Minibinder design against a polysaccharide pyruvyl transferase domain-containing protein

Target sequence: MGYSWDFNLYSDRNPYDPSVKLSTHDQTKIAQQYVDLVRYIAQTYIDLGFYISHIPFALEDDLFAKSCLSDLPIKFYKFTNNPYQVFDNLQSLEGFIPTRLHAHIFSAIARIPFFSISYGAKTKNILRLLQVPRSSSVDYNLLLEIHNFSQDLELPKPPNFVCKEKHLLSLSTESKVAIEKCLLRLANAD

Starting binder sequence: MDEEIKEVLEEAKKDPELQEIIEYARKQGINPYIILNYIYSKIKKKPLMKNISDEELDEVAEFVR

Predicted complex (target, then binder):
């Protein structure tokens, strides 16, 4: 099982309405719940006997994932801006849990099973474009009110949604260009 | 927890390498709770496993500012 955690979440804006600035208190409550969520998900698949890898899609994710998860038996990959290396890391996975936009795009192109942690408008737009079913995603902001993940959060065991090659080929020229630019942007990241 | 959190923040003030990472995190807009996890893990050699109070969150946010 592979994970991509976004540790640059919710710096100061509402993920559903970027025109609304969150208070520091609200941002921090969201971040605290997010860390609890990512630990719960990781522990769930560890208990099922999966090997867990963390694959960063930003430098800050490499820096901060380990500090939140280092007590768990997780393989932490180093951040790379080489998209071919990212693909190589993904191809061996039985399932993947993306949060960042680029992680969703790579999951789709790699045609690996994935379960989305969706937040913000950009991610929701990608879920619609990729025709990801509701059973293969969870709305991150709804998780803020969950007091017991084991009772209220149903995870696939393992993730089972795969983007169809035929659907990817049917995307508009504009969508295909946008996907290619995301791949090149990772390659040219700072 | 209050004493432990205050202790790690005071220790971080004395560590130039931690301060450099904190400054990078501040520039990237990383949430103060995530920054606290980083500081805590570097000092205590284990992840922060506790919920922190609203008062503690405010202290961390002020420290990171």

All structures and outcomes described here were predicted by a model, and none was measured in an experiment.

1. The binder substitution S41->Y gave a poorer predicted binder than the starting design, which remained the parent. S41, on helix 3, had rested against target S67. The variant could not be placed reliably on the target, so its contacts were unknown. Tyrosine is much larger than serine and may not have fitted among the neighbours it had in this parent.

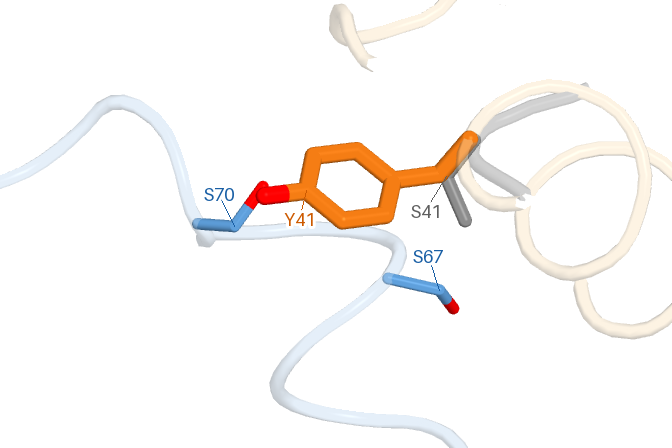
S41->Y laid onto the parent's pose near target S67 and S70, with the old side chain gray, the new one orange and target residues blue. In every panel, a dashed line is a polar contact in that particular model; only those that persist from model to model count as bonds in the text.

2. With A25->E, Y33->L and S41->T together, computed binding went down, and the parent was kept. Binder A25 on helix 2 had touched target F64, while on helix 3, Y33 had covered target T28, A31, Q32 and V35, and S41 had met target S67. No dependable complex emerged. A charge beside a phenyl ring or the loss of a broad aromatic surface could have been costly, but the effects were not separable.

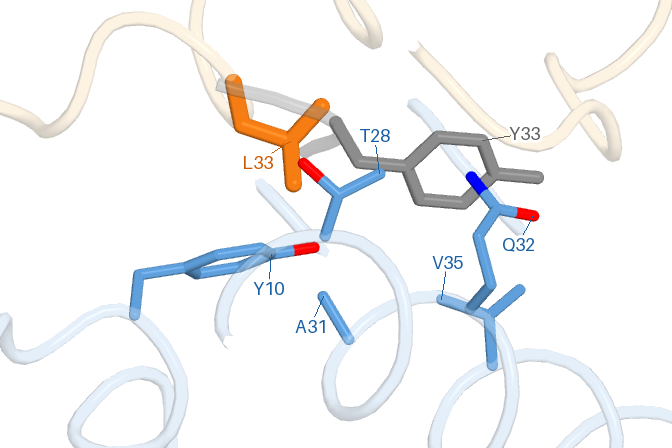
Y33->L with target Y10, T28, A31, Q32 and V35.

3. The loop substitutions N31->E and I52->A were predicted to be damaging and were dropped. Binder N31 had hydrogen-bonded to the backbone of target Q27 and lain against A31, and binder I52 had made a backbone hydrogen bond to target Q32. The variant's position was uncertain. Unlike asparagine, glutamate has no side-chain hydrogen bond donor, which may have mattered, although alanine could also have loosened its own loop.

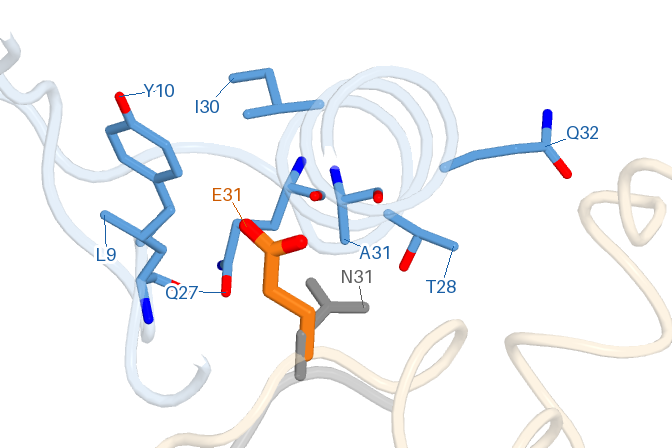
N31->E laid onto the parent's pose, with target residues including Q27, T28 and A31.

4. A variant carrying Y24->F, Y33->L and Y38->S was less likely to bind, by the model, and was set aside. In the parent, Y24 on helix 2 lay against target L63, Y33 against the target helix around A31, and Y38 on helix 3 against target F64 and S67. The model found no convincing arrangement for the variant. Removing two aromatic rings and the Y24 hydroxyl at once plausibly left too little packing surface.

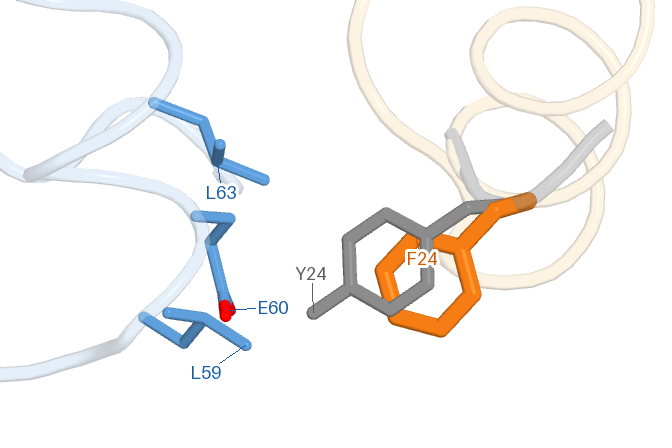
Y24->F superimposed on the parent's pose beside target L59, E60 and L63.

5. N37->F was combined with A61->L, and the modelled interaction got weaker. Binder N37 on helix 3 had contacted target C68, whereas A61 on helix 4 had only grazed target T24. Both replacements added hydrophobic bulk, but without a trustworthy structure it was unclear which fitted poorly. Neither was carried forward.

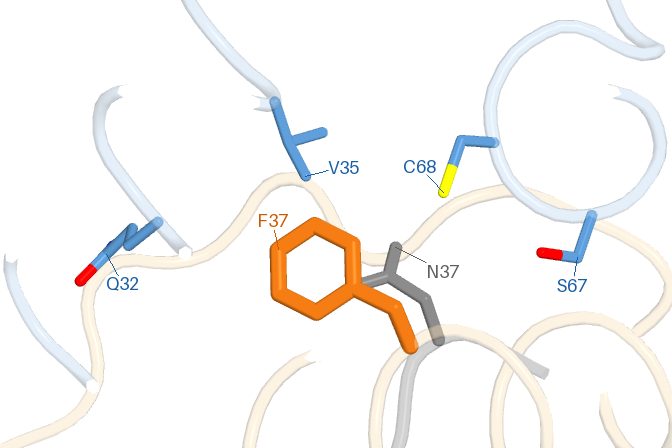
N37->F with target Q32, V35, S67 and C68.

6. P47->M alone lowered computed binding, leaving the parent unchanged. This binder loop proline had nestled against target C68 and D71, and the methionine variant had no well-defined placement. Proline restricts the backbone, so a flexible replacement may have cost the loop its shape as well as a compact contact.

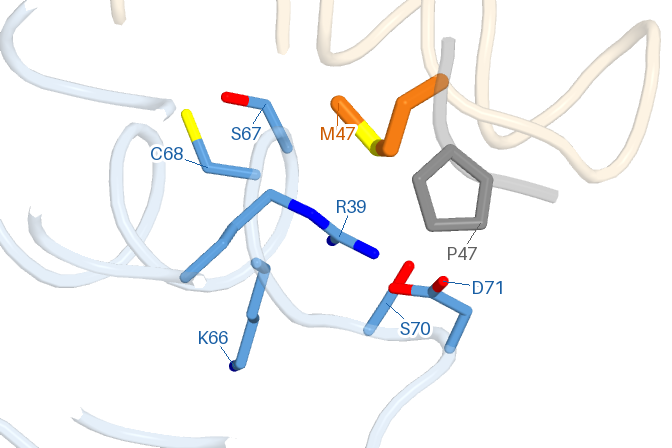
P47->M among target residues including R39, C68 and D71.

7. K50->V, in the same binder loop, made a poorer predicted binder and was not kept. K50 had no persistent contact with the target, and the variant's binding mode was unresolved, so contacts did not explain the result. An effect on loop conformation or overall charge was possible.

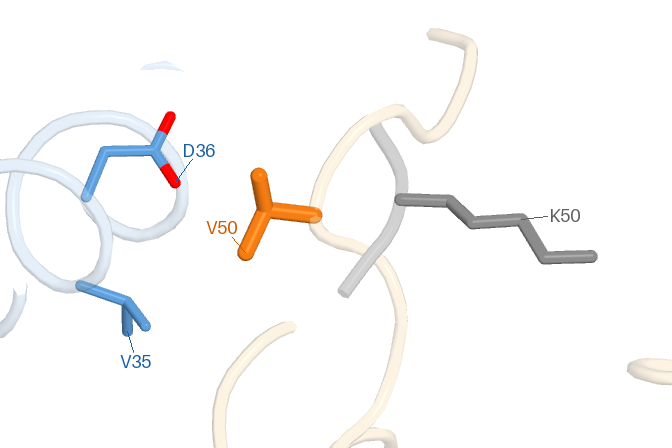
K50->V laid onto the parent's pose near target V35 and D36.

8. Together, N31->Y, Y38->H and I52->M weakened the modelled interaction, and the parent stood. They replaced the binder asparagine bonded to the backbone of target Q27, the tyrosine lying on target F64 and S67, and the isoleucine with a backbone bond to target Q32. New contacts could not be assigned with confidence. Exchanging a small amide for a bulky ring at position 31 was one possible cause among several.

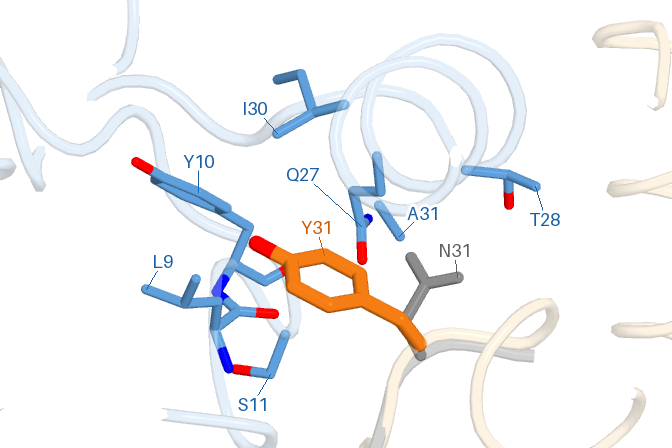
N31->Y overlaid on the parent's pose, with target residues including Y10, Q27, T28 and A31.

9. A61->I produced a better predicted binder, which became the parent. Where alanine on helix 4 had scarcely reached target T24, isoleucine packed against both T24 and H25. Elsewhere, binder I21 gained contact with target F64 and binder L57 with target H25, while binder Y33 lost target T28. The larger side chain probably filled space that alanine had left open. Leucine at this position had been accompanied by N37->F in variant 5, so the two isomers could not be compared directly.

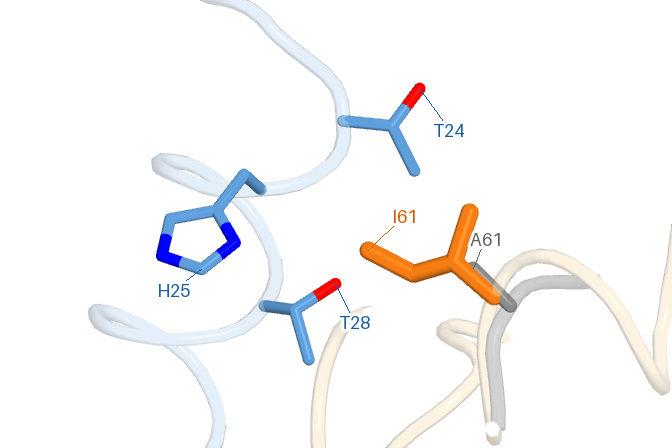
A61->I with target T24, H25 and T28.

10. M49->K was predicted to be tolerated, with computed binding about level, and the parent kept its methionine. In the binder loop, M49 had leaned on target R39. Lysine preserved that contact and added a salt bridge to target D71, but also brought its positive charge close to the arginine. The attraction and repulsion may have roughly cancelled.

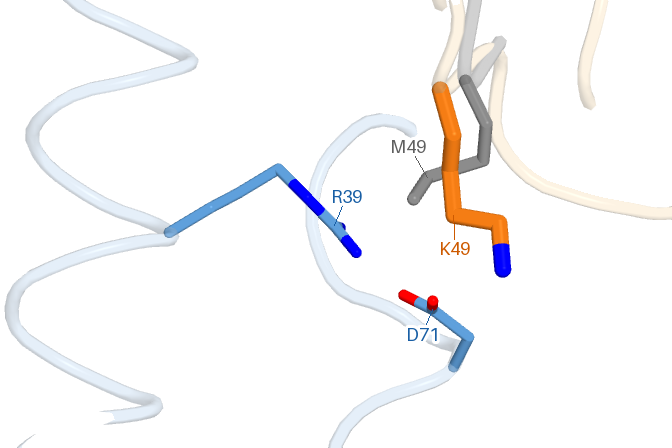
M49->K with target R39 and D71.

11. After K50->S and D54->S, computed binding went down, and both were discarded. Binder D54 on helix 4 had packed against target H25 and formed a salt bridge with target K29, whereas serine only brushed H25. Binder position 50 gave up a marginal contact with target Q32, and binder I61 lost target H25. The missing salt bridge and looser helix 4 packing offered a likely explanation, though K50->S may have contributed.

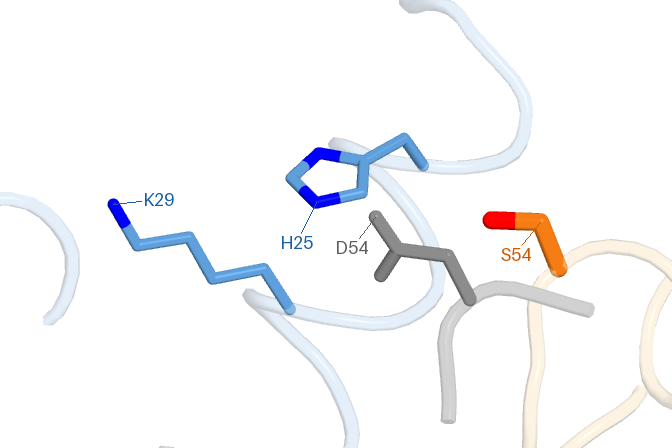
D54->S with target H25 and K29.

12. Pairing N37->E with I61->A made the modelled interaction much weaker, so the parent was retained. Binder N37 had sat against target C68, and binder I61 against target T24 and H25. The variant could not be positioned reliably. Returning to alanine undid the gain of variant 9, and glutamate may have added a penalty by placing a charge against an uncharged patch.

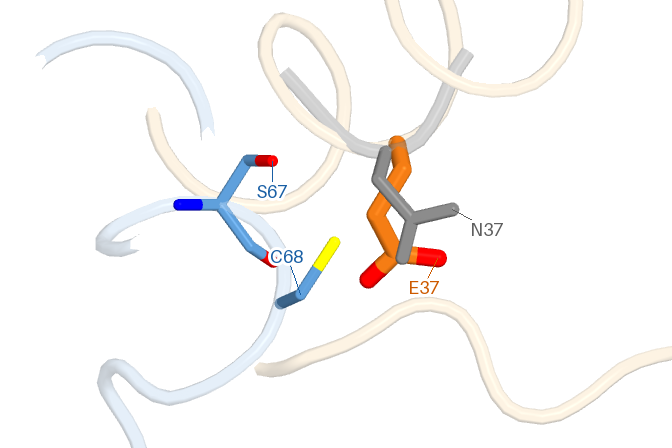
N37->E with target S67 and C68.

13. The variant with Y38->Q, S41->Y and N51->K was more likely to bind, by the model, and became the parent. On helix 3, Q38 kept target F64 but released S67, while Y41 reached target S70 as well as S67. In the loop, N51 had only skimmed target Q32 and D36, whereas K51 packed against the former and made a salt bridge with the latter. Binder I61 took over target T28 from binder L57, and binder I21 and A25 lost target F64. Since S41->Y alone had been unfavourable in variant 1, the slimmer Q38 may have made room for the ring a turn away, or the salt bridge may have outweighed its cost.

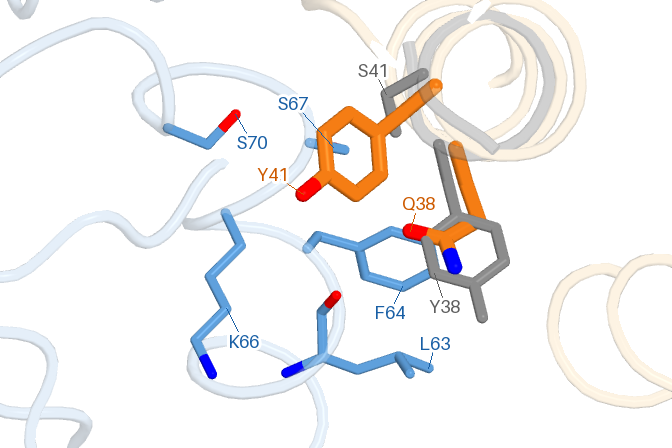
Y38->Q and S41->Y with target L63, F64, K66, S67 and S70.

14. G29->A with D54->Y yielded a poorer predicted binder and was not adopted. Binder loop position 29 made no lasting target contact in either form. Y54 still lay on target H25 but could not replace the aspartate's salt bridge to target K29. Among other shifts, binder N31 moved its hydrogen bond from target Q27 to T28, and binder I30 and N37 lost target F64 and C68, respectively. As in variant 11, the result suggested a role for the charge at position 54 without isolating it.

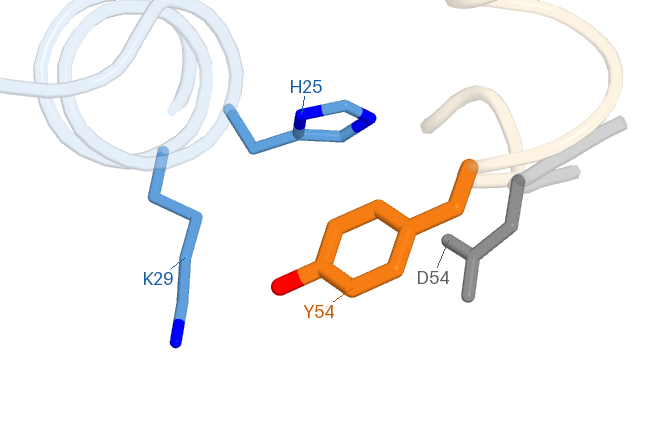
D54->Y near target H25 and K29, with the parent binder laid onto the variant's pose.

15. Q28->W and Y33->T were predicted to be severely damaging as a pair, and the parent stayed. Binder Q28 on helix 2 had no stable target contact in this parent, while binder Y33 spanned target A31, Q32 and V35. The model did not settle on a complex. Threonine was probably too small to cover that surface, although the added tryptophan could also have interfered.

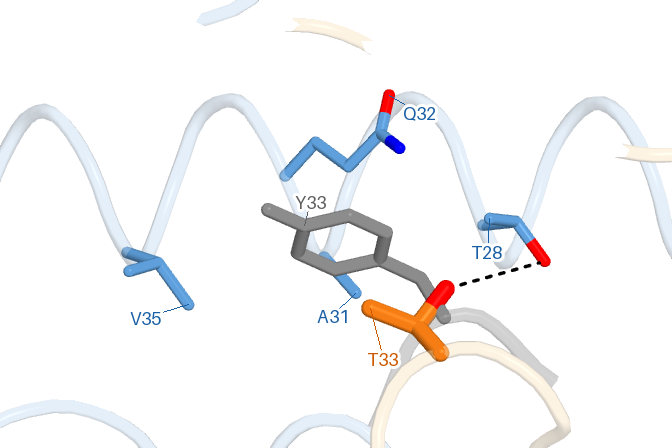
Y33->T with target T28, A31, Q32 and V35.

16. With Q38->F alone, computed binding fell sharply, and glutamine was retained. Binder Q38 had touched target F64, and no credible placement was obtained for the variant. Phenylalanine might seem a natural partner for that ring, especially as earlier parents had tyrosine here. With Y41 now a helical turn away, however, a second ring may have crowded the site.

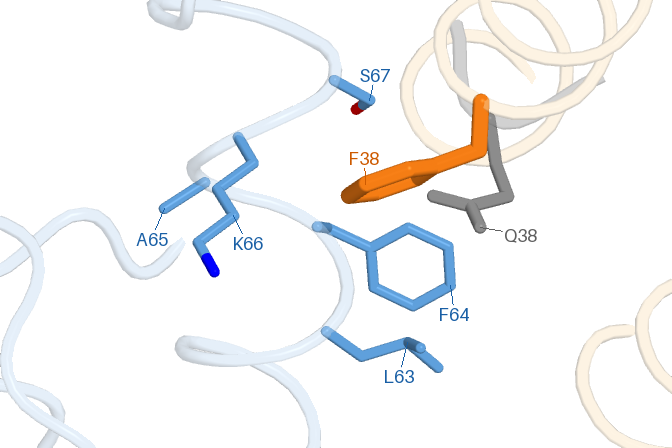
Q38->F laid onto the parent's pose beside target L63 through S67.

17. M49->K together with I52->L made the modelled interaction much stronger, and this variant became the parent. Binder K49 kept methionine's contact with target R39, despite their like charges, and added a salt bridge to target D71. Binder L52 preserved the backbone hydrogen bond to target Q32. Binder N31 switched its hydrogen bond from target Q27 to T28 and packed there, while binder L57 moved from target H25 to T28. M49->K alone had changed little in an earlier parent, so the gain may have come from leucine, the pairing or the newer background. The local contacts did not account for its size.

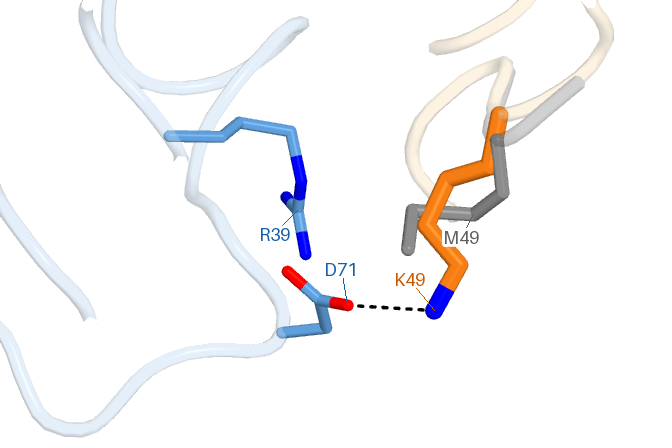
M49->K beside target R39 and D71.

18. Combining N37->D, K42->M and K51->M left the binder far less likely to bind, by the model, and none was kept. On helix 3, N37 had lightly touched target V35, S67 and C68, and K42 had lain along target L63. Binder K51 had paired with target D36. The variant's contacts were undetermined, but methionine cannot form that salt bridge. All three substitutions also made the binder more negative, which may have been unfavourable near target D36 and D71.

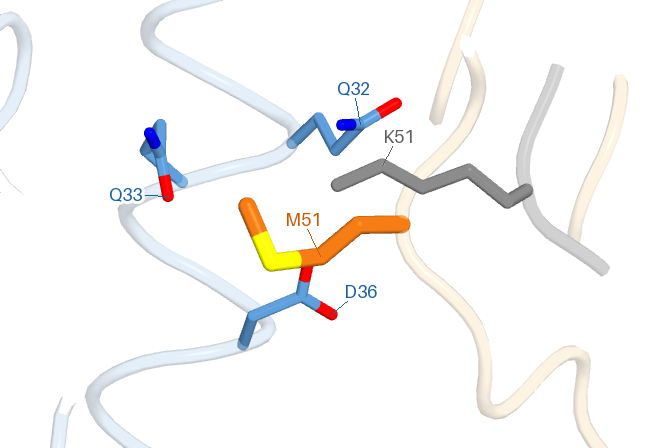
K51->M with target Q32, Q33 and D36.

The best design overall was variant 17, a far better predicted binder than the start. It carried Y38->Q, S41->Y, M49->K, N51->K, I52->L and A61->I.

Final binder sequence: MDEEIKEVLEEAKKDPELQEIIEYARKQGINPYIILNQIYYKIKKKPLKKKLSDEELDEVIEFVR

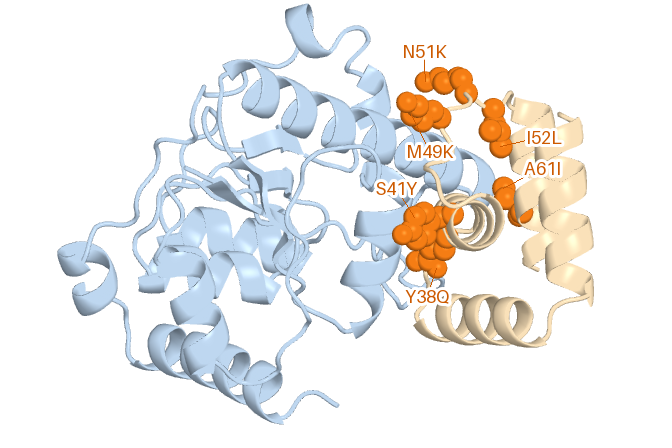
The whole final complex, with the target pale blue, the binder pale orange and the side chains that differ from the start as orange spheres.

The predictions favoured a binder that engaged two target helices. Along the helix containing target T24 to R39, the clearest preference was for isoleucine over alanine at binder position 61, against target T24, H25 and T28. Nearby, binder L57 packed on target T28 and K29, and binder D58 hydrogen-bonded to target H25. Evidence from combined substitutions also supported an acid at binder position 54 near target H25 and K29, a small amide at 31 bonding to target T28, and an aromatic ring at 33 over target A31, Q32 and V35.

Around target L63 to S70, the favoured arrangement was tyrosine at binder position 41 with glutamine at 38, supported by binder I34 on target F64 and binder K42 on target L63. In the following binder loop, the predictions preferred proline at 47, lysine at 51 facing target D36, and lysine at 49 facing target D71 when accompanied by leucine at 52.

Single substitutions argued against binder F38 alongside Y41, Y41 added alone to the starting design, M47 and V50. Variants that shrank binder Y33, replaced N31 or N37, or removed the charge of K51 or D54 were also poorer predicted binders, though each carried other substitutions that could have shared the blame.